The target is a type II toxin-antitoxin system VapC family toxin from Lichenihabitans.

Target sequence: MKAVLIDTHALAWGLYASRRLSNVARTTIGEAENVFVSPASLYEMAHKVRLGKWPEMAPFLPNLIDELVEQGIEMVQLDAKICVLAGSMAWPHRDPFDRLLATTALSHAVPIVSADSIFDGIVSRIW

Starting nanobody (each chain is numbered sequentially, without an antibody scheme): QVQLVESGGGLVQPGRSLRLSCAASGYTVSSKVGAWYRQAPGKQRELVASIKRDGSTNYADSVKGRFTISRDNGKNTVYLQMNSLKPEDTAVYYCNVGAGAYWGQGTQVTVSS

Co-folded model of the target and the binder:
């Protein structure tokens, strides 16, 4: 496996060593040449923590970017074209974060590591 | 199946040294970043040191100059040499390899007079 994009929850579960990260996802992350993450996932994490919806992630936010760099996880660009395509994509799923992630994965021609089956049929999913 | 076995922890007096080892099976430790984290009681887990695939290292400010991370590829083992230990270094130390993919069970380090 050359490269993968990690979705928001899979990234968080790796960071706090959660059992919710599947064995396949774990192996994929450990063996992929490149592990990508989107700035959209970082916004989603920070947003949910601020709203009180994700307290487990709160302690990790202050050092999150530095830890991604230390782990060799690459932050890909969320450029204007990806944003327009994500907003326009013929996909009935309404969640803007998922739409941004799907478009990012497609633009880089990589599968997404995600527990969410909503991505099936849109982008190659690993879980 | 990937297994990580940490060893080398214990009870020591301030100013002394310990060397932690993380021996891996089922995963080549040099494939990605190897790291040591620690978690003190009532605190969140924090990065202590990391060693990248190319051998470059990074350290938390609180341990710079005292701790050294290293890797022996022949033994498939990541080490943490901890010198000039202080009571604030007391924690469970965890080995992590594979960019967060694999975690050890932890080894206790206690620095107390």
């Amino acid at each position: 496996m050359k490269a993968v994009l990690i979705d928001t929850h899979a990234l968080a579960w790796g960071l706090y060593a959660s059992r919710r990260l599947s064995n396949v996802a774990r192996t994929t992350i450990g063996e992929a040449e490149n592990v990508f993450v989107s700035p959209a996932s970082l916004y989603e994490m920070a947003h949910k923590v601020r709203l009180g919806k994700w307290p487990e992630m709160a302690p990790f936010l202050p050092n999150l970017i530095d830890e991604l760099v230390e782990q060799g996880i690459e932050m890909v660009q969320l450029d204007a074209k990806i944003c327009v395509l994500a907003g326009s994509m013929a996909w009935p799923h309404r969640d803007p974060f998922d739409r941004l992630l799907a478009t990012t994965a497609l633009s880089h021609a990589v599968p997404i590591v995600s527990a969410d089956s909503i991505f099936d049929g849109i982008v190659s999913r690993i879980w | 199946q990937v297994q990580l076995v940490e060893s080398g922890g214990g009870l020591v007096q301030p100013g002394r040294s310990l060397r932690l080892s993380c021996a891996a099976s089922g995963y080549t430790v040099s494939s990605k970043v190897g790291a040591w984290y620690r978690q003190a009681p009532g605190k969140q887990r924090e990065l202590v040191a990391s060693i990248k695939r190319d051998g470059s290292t990074n350290y938390a400010d609180s341990v710079k100059g005292r701790f050294t991370i290293s890797r022996d590829n022949g033994k498939n083992t990541v080490y943490l040499q901890m010198n000039s230990l202080k009571p604030e270094d007391t924690a469970v130390y965890y080995c992590n390899v594979g960019a967060g993919a694999y975690w050890g069970q932890g080894t206790q380090v206690t620095v107390s007079s």

All structures and changes in binding described here are computed predictions, not measurements.

## Design 1: A101T

What happens when the nanobody's CDR3 takes the swap A101T?

Result: The calculation disfavors it, and the starting design stays. The alanine rests against the target's R26 and hydrogen-bonds to it through its own backbone. With threonine, no reliable complex emerges, so the cause is uncertain, though a branched side chain may fit poorly here.

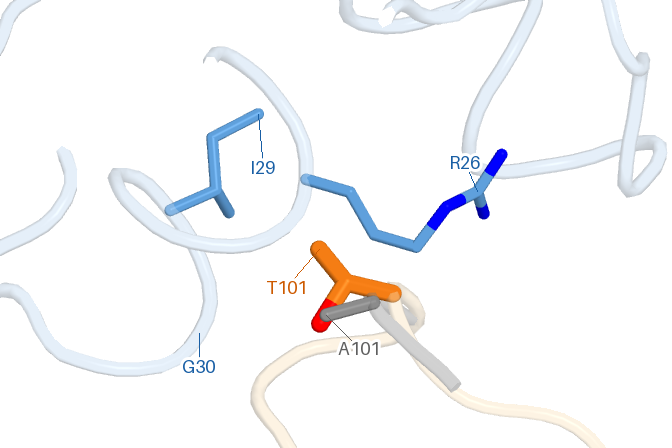
A101T near target R26, I29 and G30, with the old side chain gray, the new one orange and target residues blue. Each close-up shows one of several predicted models, with close polar atoms joined by dashes; the text follows the consensus of the predictions, so the two can differ.

## Design 2: A99N

How does A99N, also in CDR3, compare with the starting design?

Result: It is predicted to bind better and becomes the best design so far. Alanine only grazes the target's I29, Q71 and I73. Asparagine reaches target V35, and its amide hydrogen-bonds to the backbone of I29 and A32, which may explain the gain. Elsewhere, binder R45 and R53 form salt bridges with target E67 and E33, while binder Y27 and K32 lose contact with target G30.

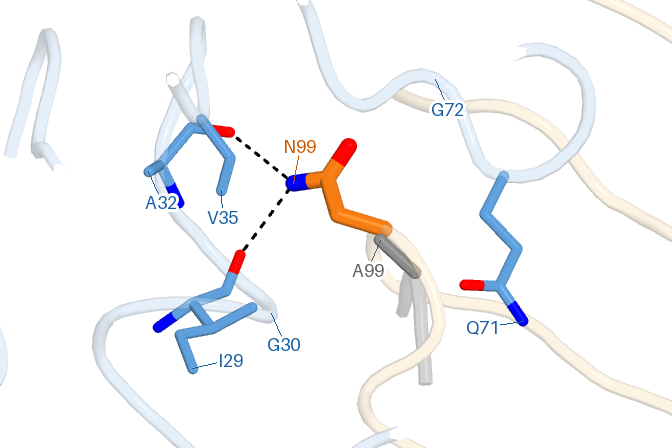
A99N with target I29, A32 and V35.

## Design 3: N99F

What does an aromatic ring do at the same position, with N99F?

Result: The swap is predicted to be harmless but no real gain, so N99 stays. Phenylalanine gives up asparagine's hydrogen bonds and settles among the target's I6, L11, G14, L15, L68, Q71 and I73, bonding to Q71 through its backbone. Burial in this largely nonpolar patch may roughly offset the lost polar contacts, including binder R53's salt bridge to target E33.

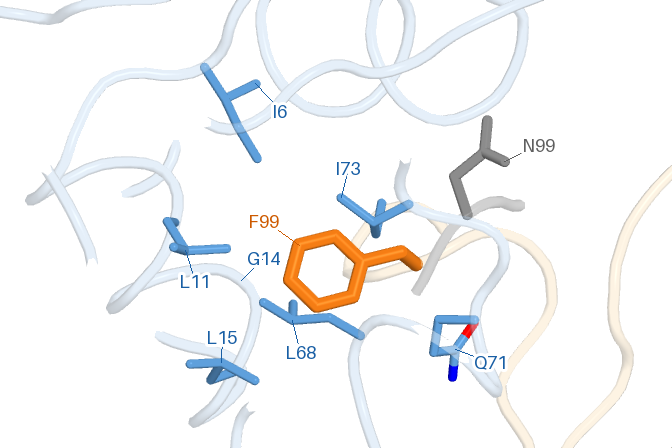
N99F with target I6, L11, L15, L68 and I73.

## Design 4: G100L

What follows from giving the neighboring CDR3 glycine a side chain, with G100L?

Result: The calculation strongly favors it, making this the best design so far. Glycine merely brushes the target's G14 and Q71. Leucine nestles against G14, L15, Q71 and I73 and makes a backbone hydrogen bond to Q71. Covering this nonpolar surface probably drives the gain, which comes even though binder N99 loses its bonds to target I29 and A32. Binder Y27 also regains its hold on target G30.

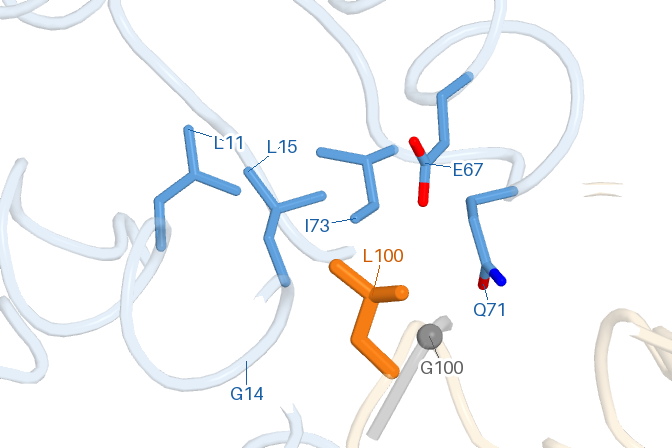
G100L with target G14, L15, Q71 and I73.

## Design 5: Y102Q

How does the design carrying N99 and L100 respond to Y102Q in CDR3?

Result: It is predicted to bind far worse, and tyrosine is kept. The ring lies against R26 on a target helix, whereas glutamine makes only faint contact with R26 and T27. Binder Y27 and K32 also lose hydrogen bonds to the target's backbone nearby. A broad, flat ring probably supports arginine's long side chain better than a flexible amide does.

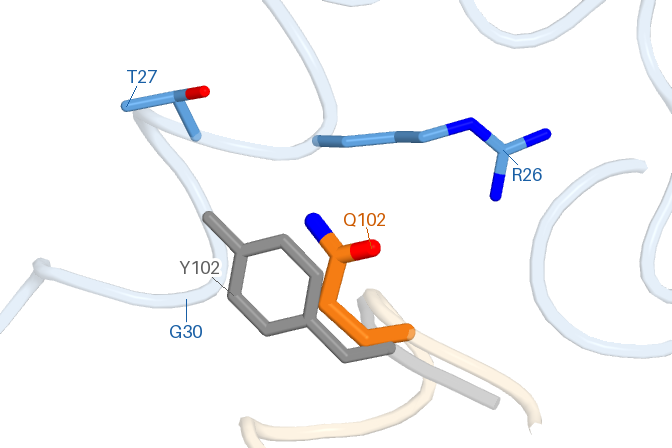
Y102Q with target R26, T27 and G30.

## Design 6: Y102K

And what about lysine at that position, Y102K?

Result: This swap is predicted to be very harmful and is dropped. The model cannot place the nanobody with confidence, so there are no new contacts to inspect. Plausibly, lysine both removes the ring that leans on target R26 and brings a like charge close to that arginine.

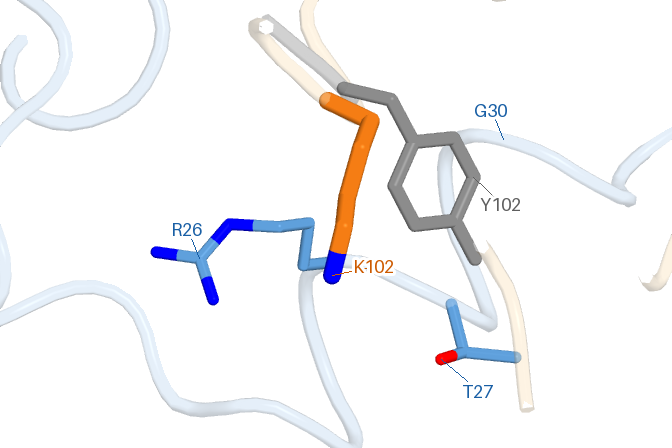
Y102K with target R26, T27 and G30.

## Design 7: Y27K and L100F

What is the combined effect of Y27K in CDR1 and L100F in CDR3?

Result: The pair is disfavored by the calculation, and neither swap is kept. Tyrosine touches target G30 and hydrogen-bonds to its backbone, while lysine rests against E31 instead. Phenylalanine keeps leucine's neighbors and adds target E67, but lacks the backbone bond to Q71. Either lost bond could matter, and the two swaps cannot be judged separately.

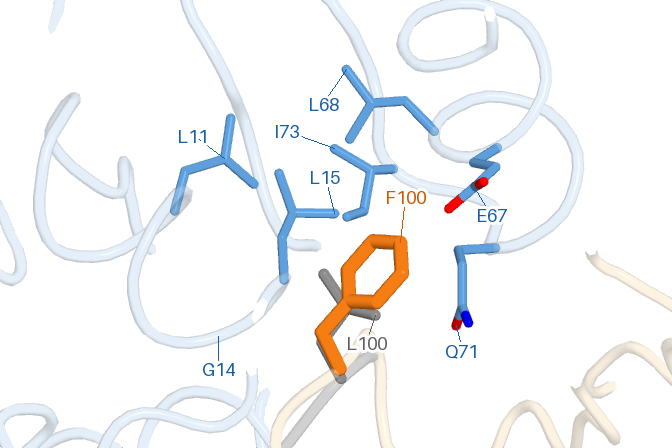
L100F with target G14, L15, E67, Q71 and I73.

## Design 8: N96D

What happens when an amide at the base of CDR3 becomes an acid, with N96D?

Result: Predicted binding is far worse, so N96 remains. Asparagine hydrogen-bonds to the target's Q71, and the aspartate version yields no trustworthy arrangement of the two chains. A negative charge may be unwelcome here, since Q71 shares a helix with the acidic E67 and E70.

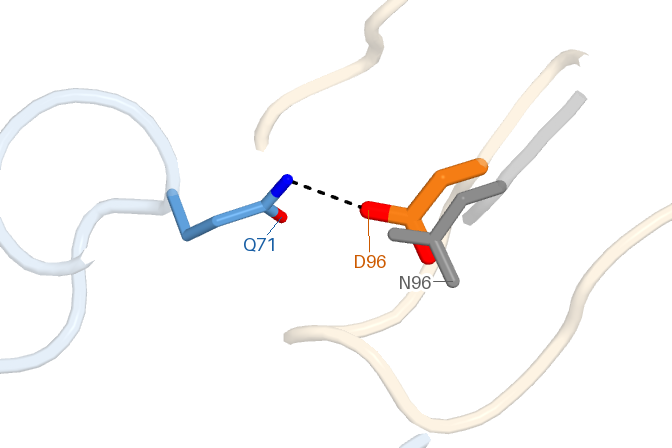
N96D with target Q71.

## Design 9: V33I

How does a slightly longer side chain fare in CDR1, with V33I?

Result: The swap is predicted to be harmful, and valine stays. Valine sits against target Q71, and isoleucine extends that contact to G72. Binder K32 and K52 gain salt bridges to target E31 and E70, but K32 loses its hydrogen bonds to the backbone of target I29 and A32. These mixed changes do not clearly explain the outcome.

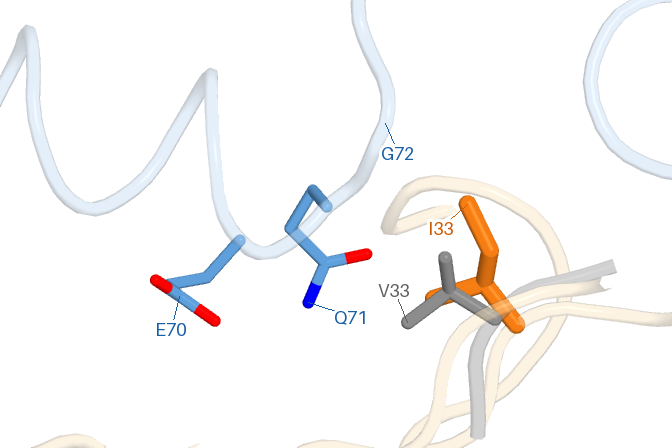
V33I with target E70, Q71 and G72.

## Design 10: S31G and N99A

What comes of pairing S31G in CDR1 with N99A in CDR3?

Result: The calculation favors the pair, and this is now the best design so far, with G31, A99 and L100. Neither serine nor glycine at 31 makes lasting contact with the target. Asparagine touches target V35 and I73 and bonds to Q71's backbone, while alanine touches only I73.

Binder K32 trades its bonds to the target's backbone for a salt bridge to E31, and binder R53 gains a bond to the backbone of target G72. The loops may settle more comfortably, but neither swap can take the credit alone. Asparagine's earlier advantage does not appear essential once L100 is present.

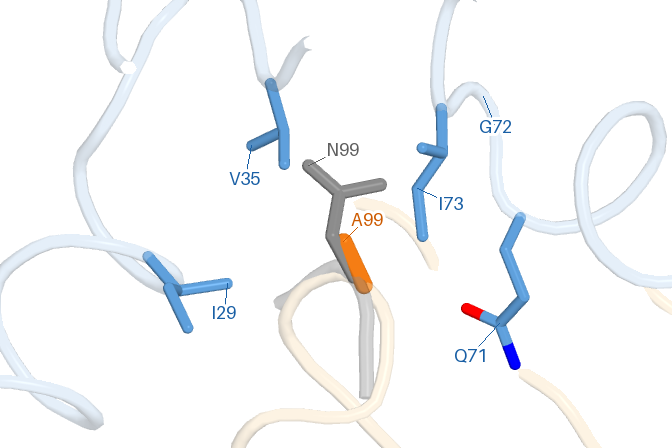
N99A with target V35, Q71 and I73.

## Design 11: G98S

What does adding a small polar side chain to CDR3 do, with G98S?

Result: The design is predicted to bind much worse, so glycine is retained. Glycine skims the target's I29 and G30, while serine presses against G30 and hydrogen-bonds to its backbone. However, binder K32 loses its salt bridge to target E31, and binder R53 and A101 lose contacts with target G72 and R26. The loop may need glycine's small size or backbone freedom more than a new bond.

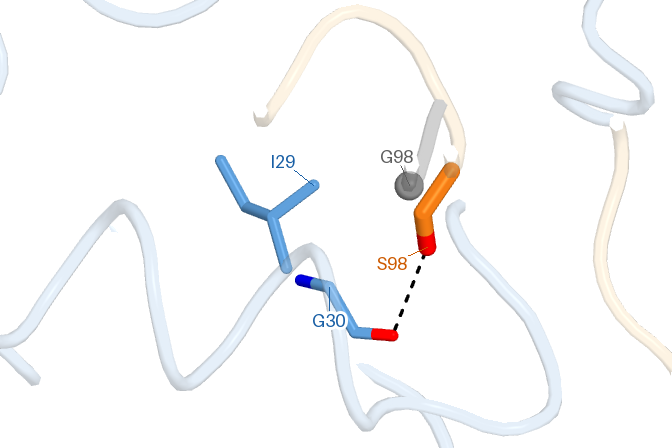
G98S with target I29 and G30.

## Design 12: S50Y and R53Y

How do two tyrosines in CDR2, S50Y and R53Y, affect the design?

Result: Together they are strongly disfavored by the calculation and are discarded. Serine hydrogen-bonds to target E70, which Y50 only touches. Arginine bonds to the backbone of target G72, whereas Y53 finds no steady partner. Binder N58 also lets go of target E70, and binder R45 of target E67. A bulky ring may disturb the polar network around E70, though neither swap is isolated.

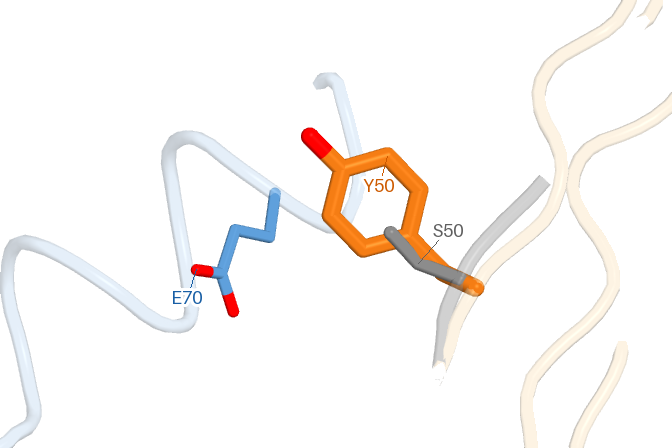
S50Y with target E70.

## Design 13: L100N

What if CDR3 carries a polar side chain of similar size to leucine, with L100N?

Result: The prediction is for much worse binding, and leucine stays. Asparagine keeps contact with target G14 and Q71, preserves the backbone bond, and adds a side-chain hydrogen bond to Q71. It loses leucine's contacts with target L15 and I73, however. As with glycine, leaving those nonpolar side chains uncovered seems costly, and the extra bond does not compensate.

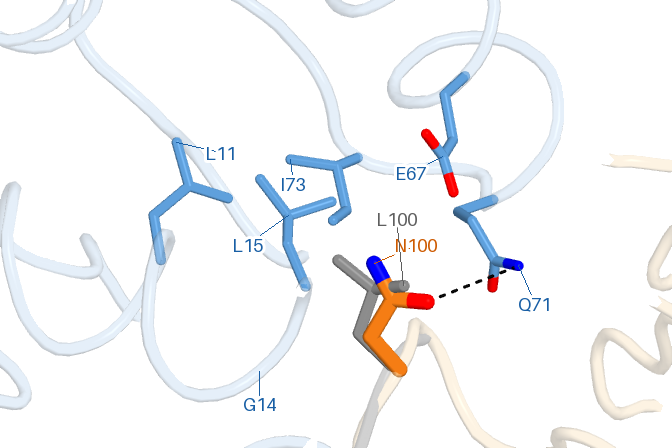
L100N with target G14, L15, Q71 and I73.

## Design 14: Y27I

What is the effect of exchanging a CDR1 ring for an aliphatic side chain, with Y27I?

Result: The calculation disfavors the swap, leaving Y27 in place. Isoleucine still touches target G30 but cannot supply tyrosine's hydrogen bond to its backbone. Binder R53 also shifts its bond from target G72 to A32. The G30 bond is missing with lysine at 27 too, which suggests that it is useful.

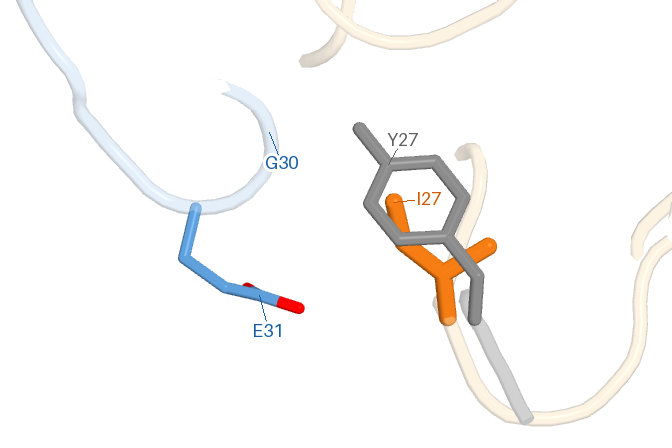
Y27I with target G30 and E31.

## Design 15: N96D

How does N96D behave now that the best design so far carries G31 and A99?

Result: It is predicted to be harmful, though less severely than before, and is not adopted. Aspartate hydrogen-bonds to target Q71 as asparagine does, but binder L100 loses its own backbone bond to Q71. Aspartate's side chain can only accept hydrogen bonds, while asparagine's can also donate them, so the swap may unsettle the bonding around that glutamine.

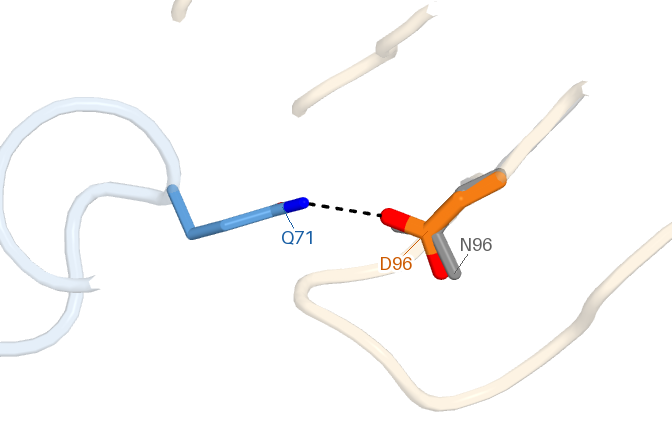
N96D with target Q71.

## Design 16: Y102Q

How does Y102Q behave in this same background?

Result: Binding is predicted to be worse, by a smaller margin than earlier, and Y102 stays. Here tyrosine both leans on target R26 and hydrogen-bonds to the backbone of T27. Glutamine keeps only the R26 contact, and binder R53 loses its bond to target G72. Tyrosine's ring and reach again seem to suit this helix better.

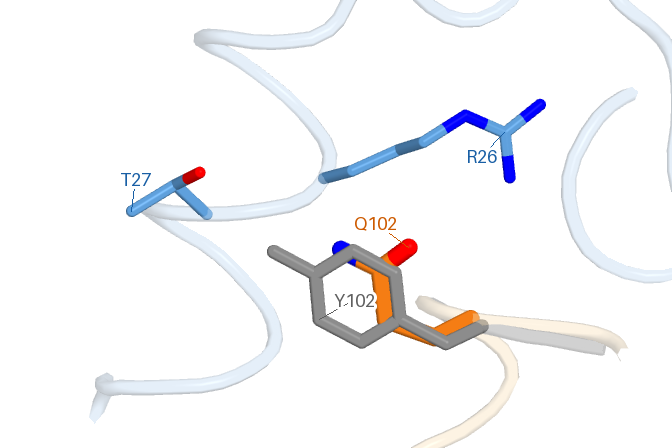
Y102Q with target R26 and T27.

## Design 17: S50K

What happens when CDR2 offers a positive charge to target E70, with S50K?

Result: The calculation strongly disfavors it, so serine remains. Serine sits against E70 and hydrogen-bonds to it, but with lysine the model finds no dependable binding position. Opposite charges attract, yet there may be too little room for a long side chain, which would also fit the design containing Y50.

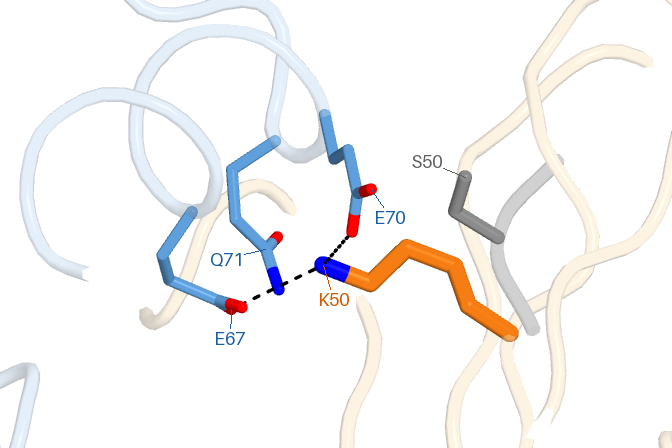
S50K with target E67, E70 and Q71.

## Design 18: N96L

How does a nonpolar residue do at the base of CDR3, with N96L?

Result: This swap is predicted to be very harmful and is set aside. Leucine touches target Q71 but cannot make asparagine's hydrogen bond. Binder L100 loses some of its contact with Q71, and binder K32 and R53 lose their links to target E31 and G72. Taken with the aspartate designs, this suggests that the position needs a partner for Q71 that is polar but uncharged.

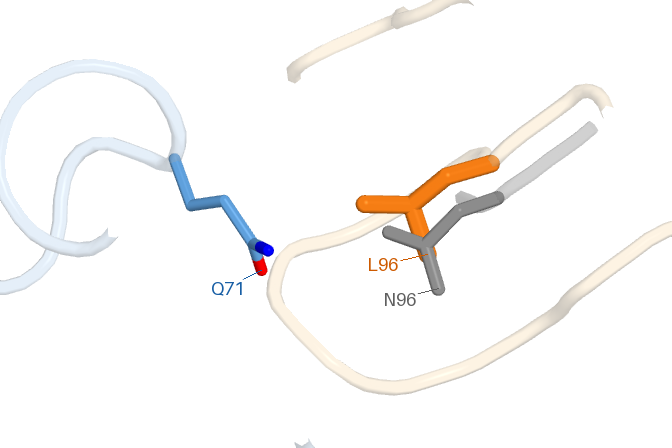
N96L with target Q71.

## Design 19: K52R

What changes when one basic residue replaces another in CDR2, with K52R?

Result: The swap is predicted to be harmless, with no clear benefit, so lysine stays. Lysine lies along target E70 and forms a salt bridge with it. Arginine loses the close packing but keeps the bridge, suggesting that the charge matters more than the exact shape.

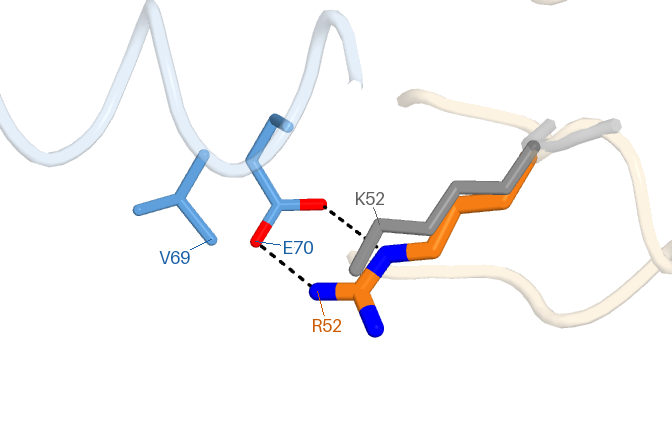
K52R with target V69 and E70.

## What this target wants from a binder

The best design overall is design 10, which differs from the start by S31G and G100L and is predicted to bind far better.

Final nanobody: QVQLVESGGGLVQPGRSLRLSCAASGYTVSGKVGAWYRQAPGKQRELVASIKRDGSTNYADSVKGRFTISRDNGKNTVYLQMNSLKPEDTAVYYCNVGALAYWGQGTQVTVSS

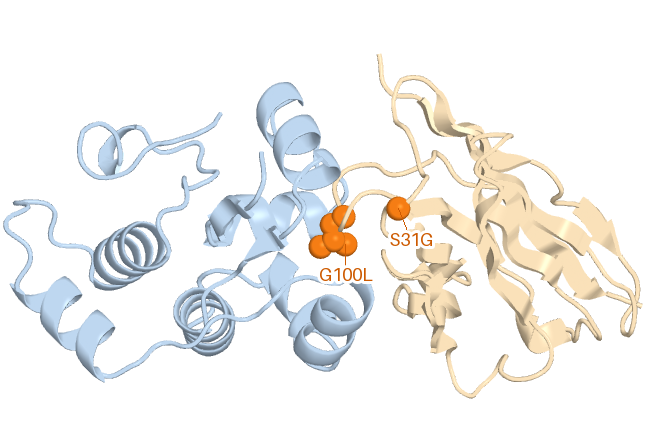
The whole final complex, with the target pale blue, the binder pale orange and the side chains that differ from the start as orange spheres.

The predictions favor a nonpolar side chain at binder position 100, covering target G14, L15 and I73 beside Q71. Leucine there gives the largest predicted gain. Around it, they favor glycine at 98 and alanine at 101, while 99 is more tolerant and depends on context. G31 is supported only as part of a pair.

On the target's acidic helix, the calculation favors neutral, polar N96 facing Q71, with V33 alongside. At target E70 it favors small S50 and either lysine or arginine at 52. Binder N58 and L47 also meet E70, and binder Y37 and R45 engage target E67, though these four were never varied. On the helix carrying target R26 and G30, it favors tyrosines at binder 102 and 27, each combining close contact with a hydrogen bond to the target's backbone.

The predictions argue against bulk at 50, larger residues at 33, 98 and 101, an acid or leucine at 96, a polar amide at 100, and replacing either of those tyrosines. A new hydrogen bond is not enough to make a swap favorable when the contacts around it are lost.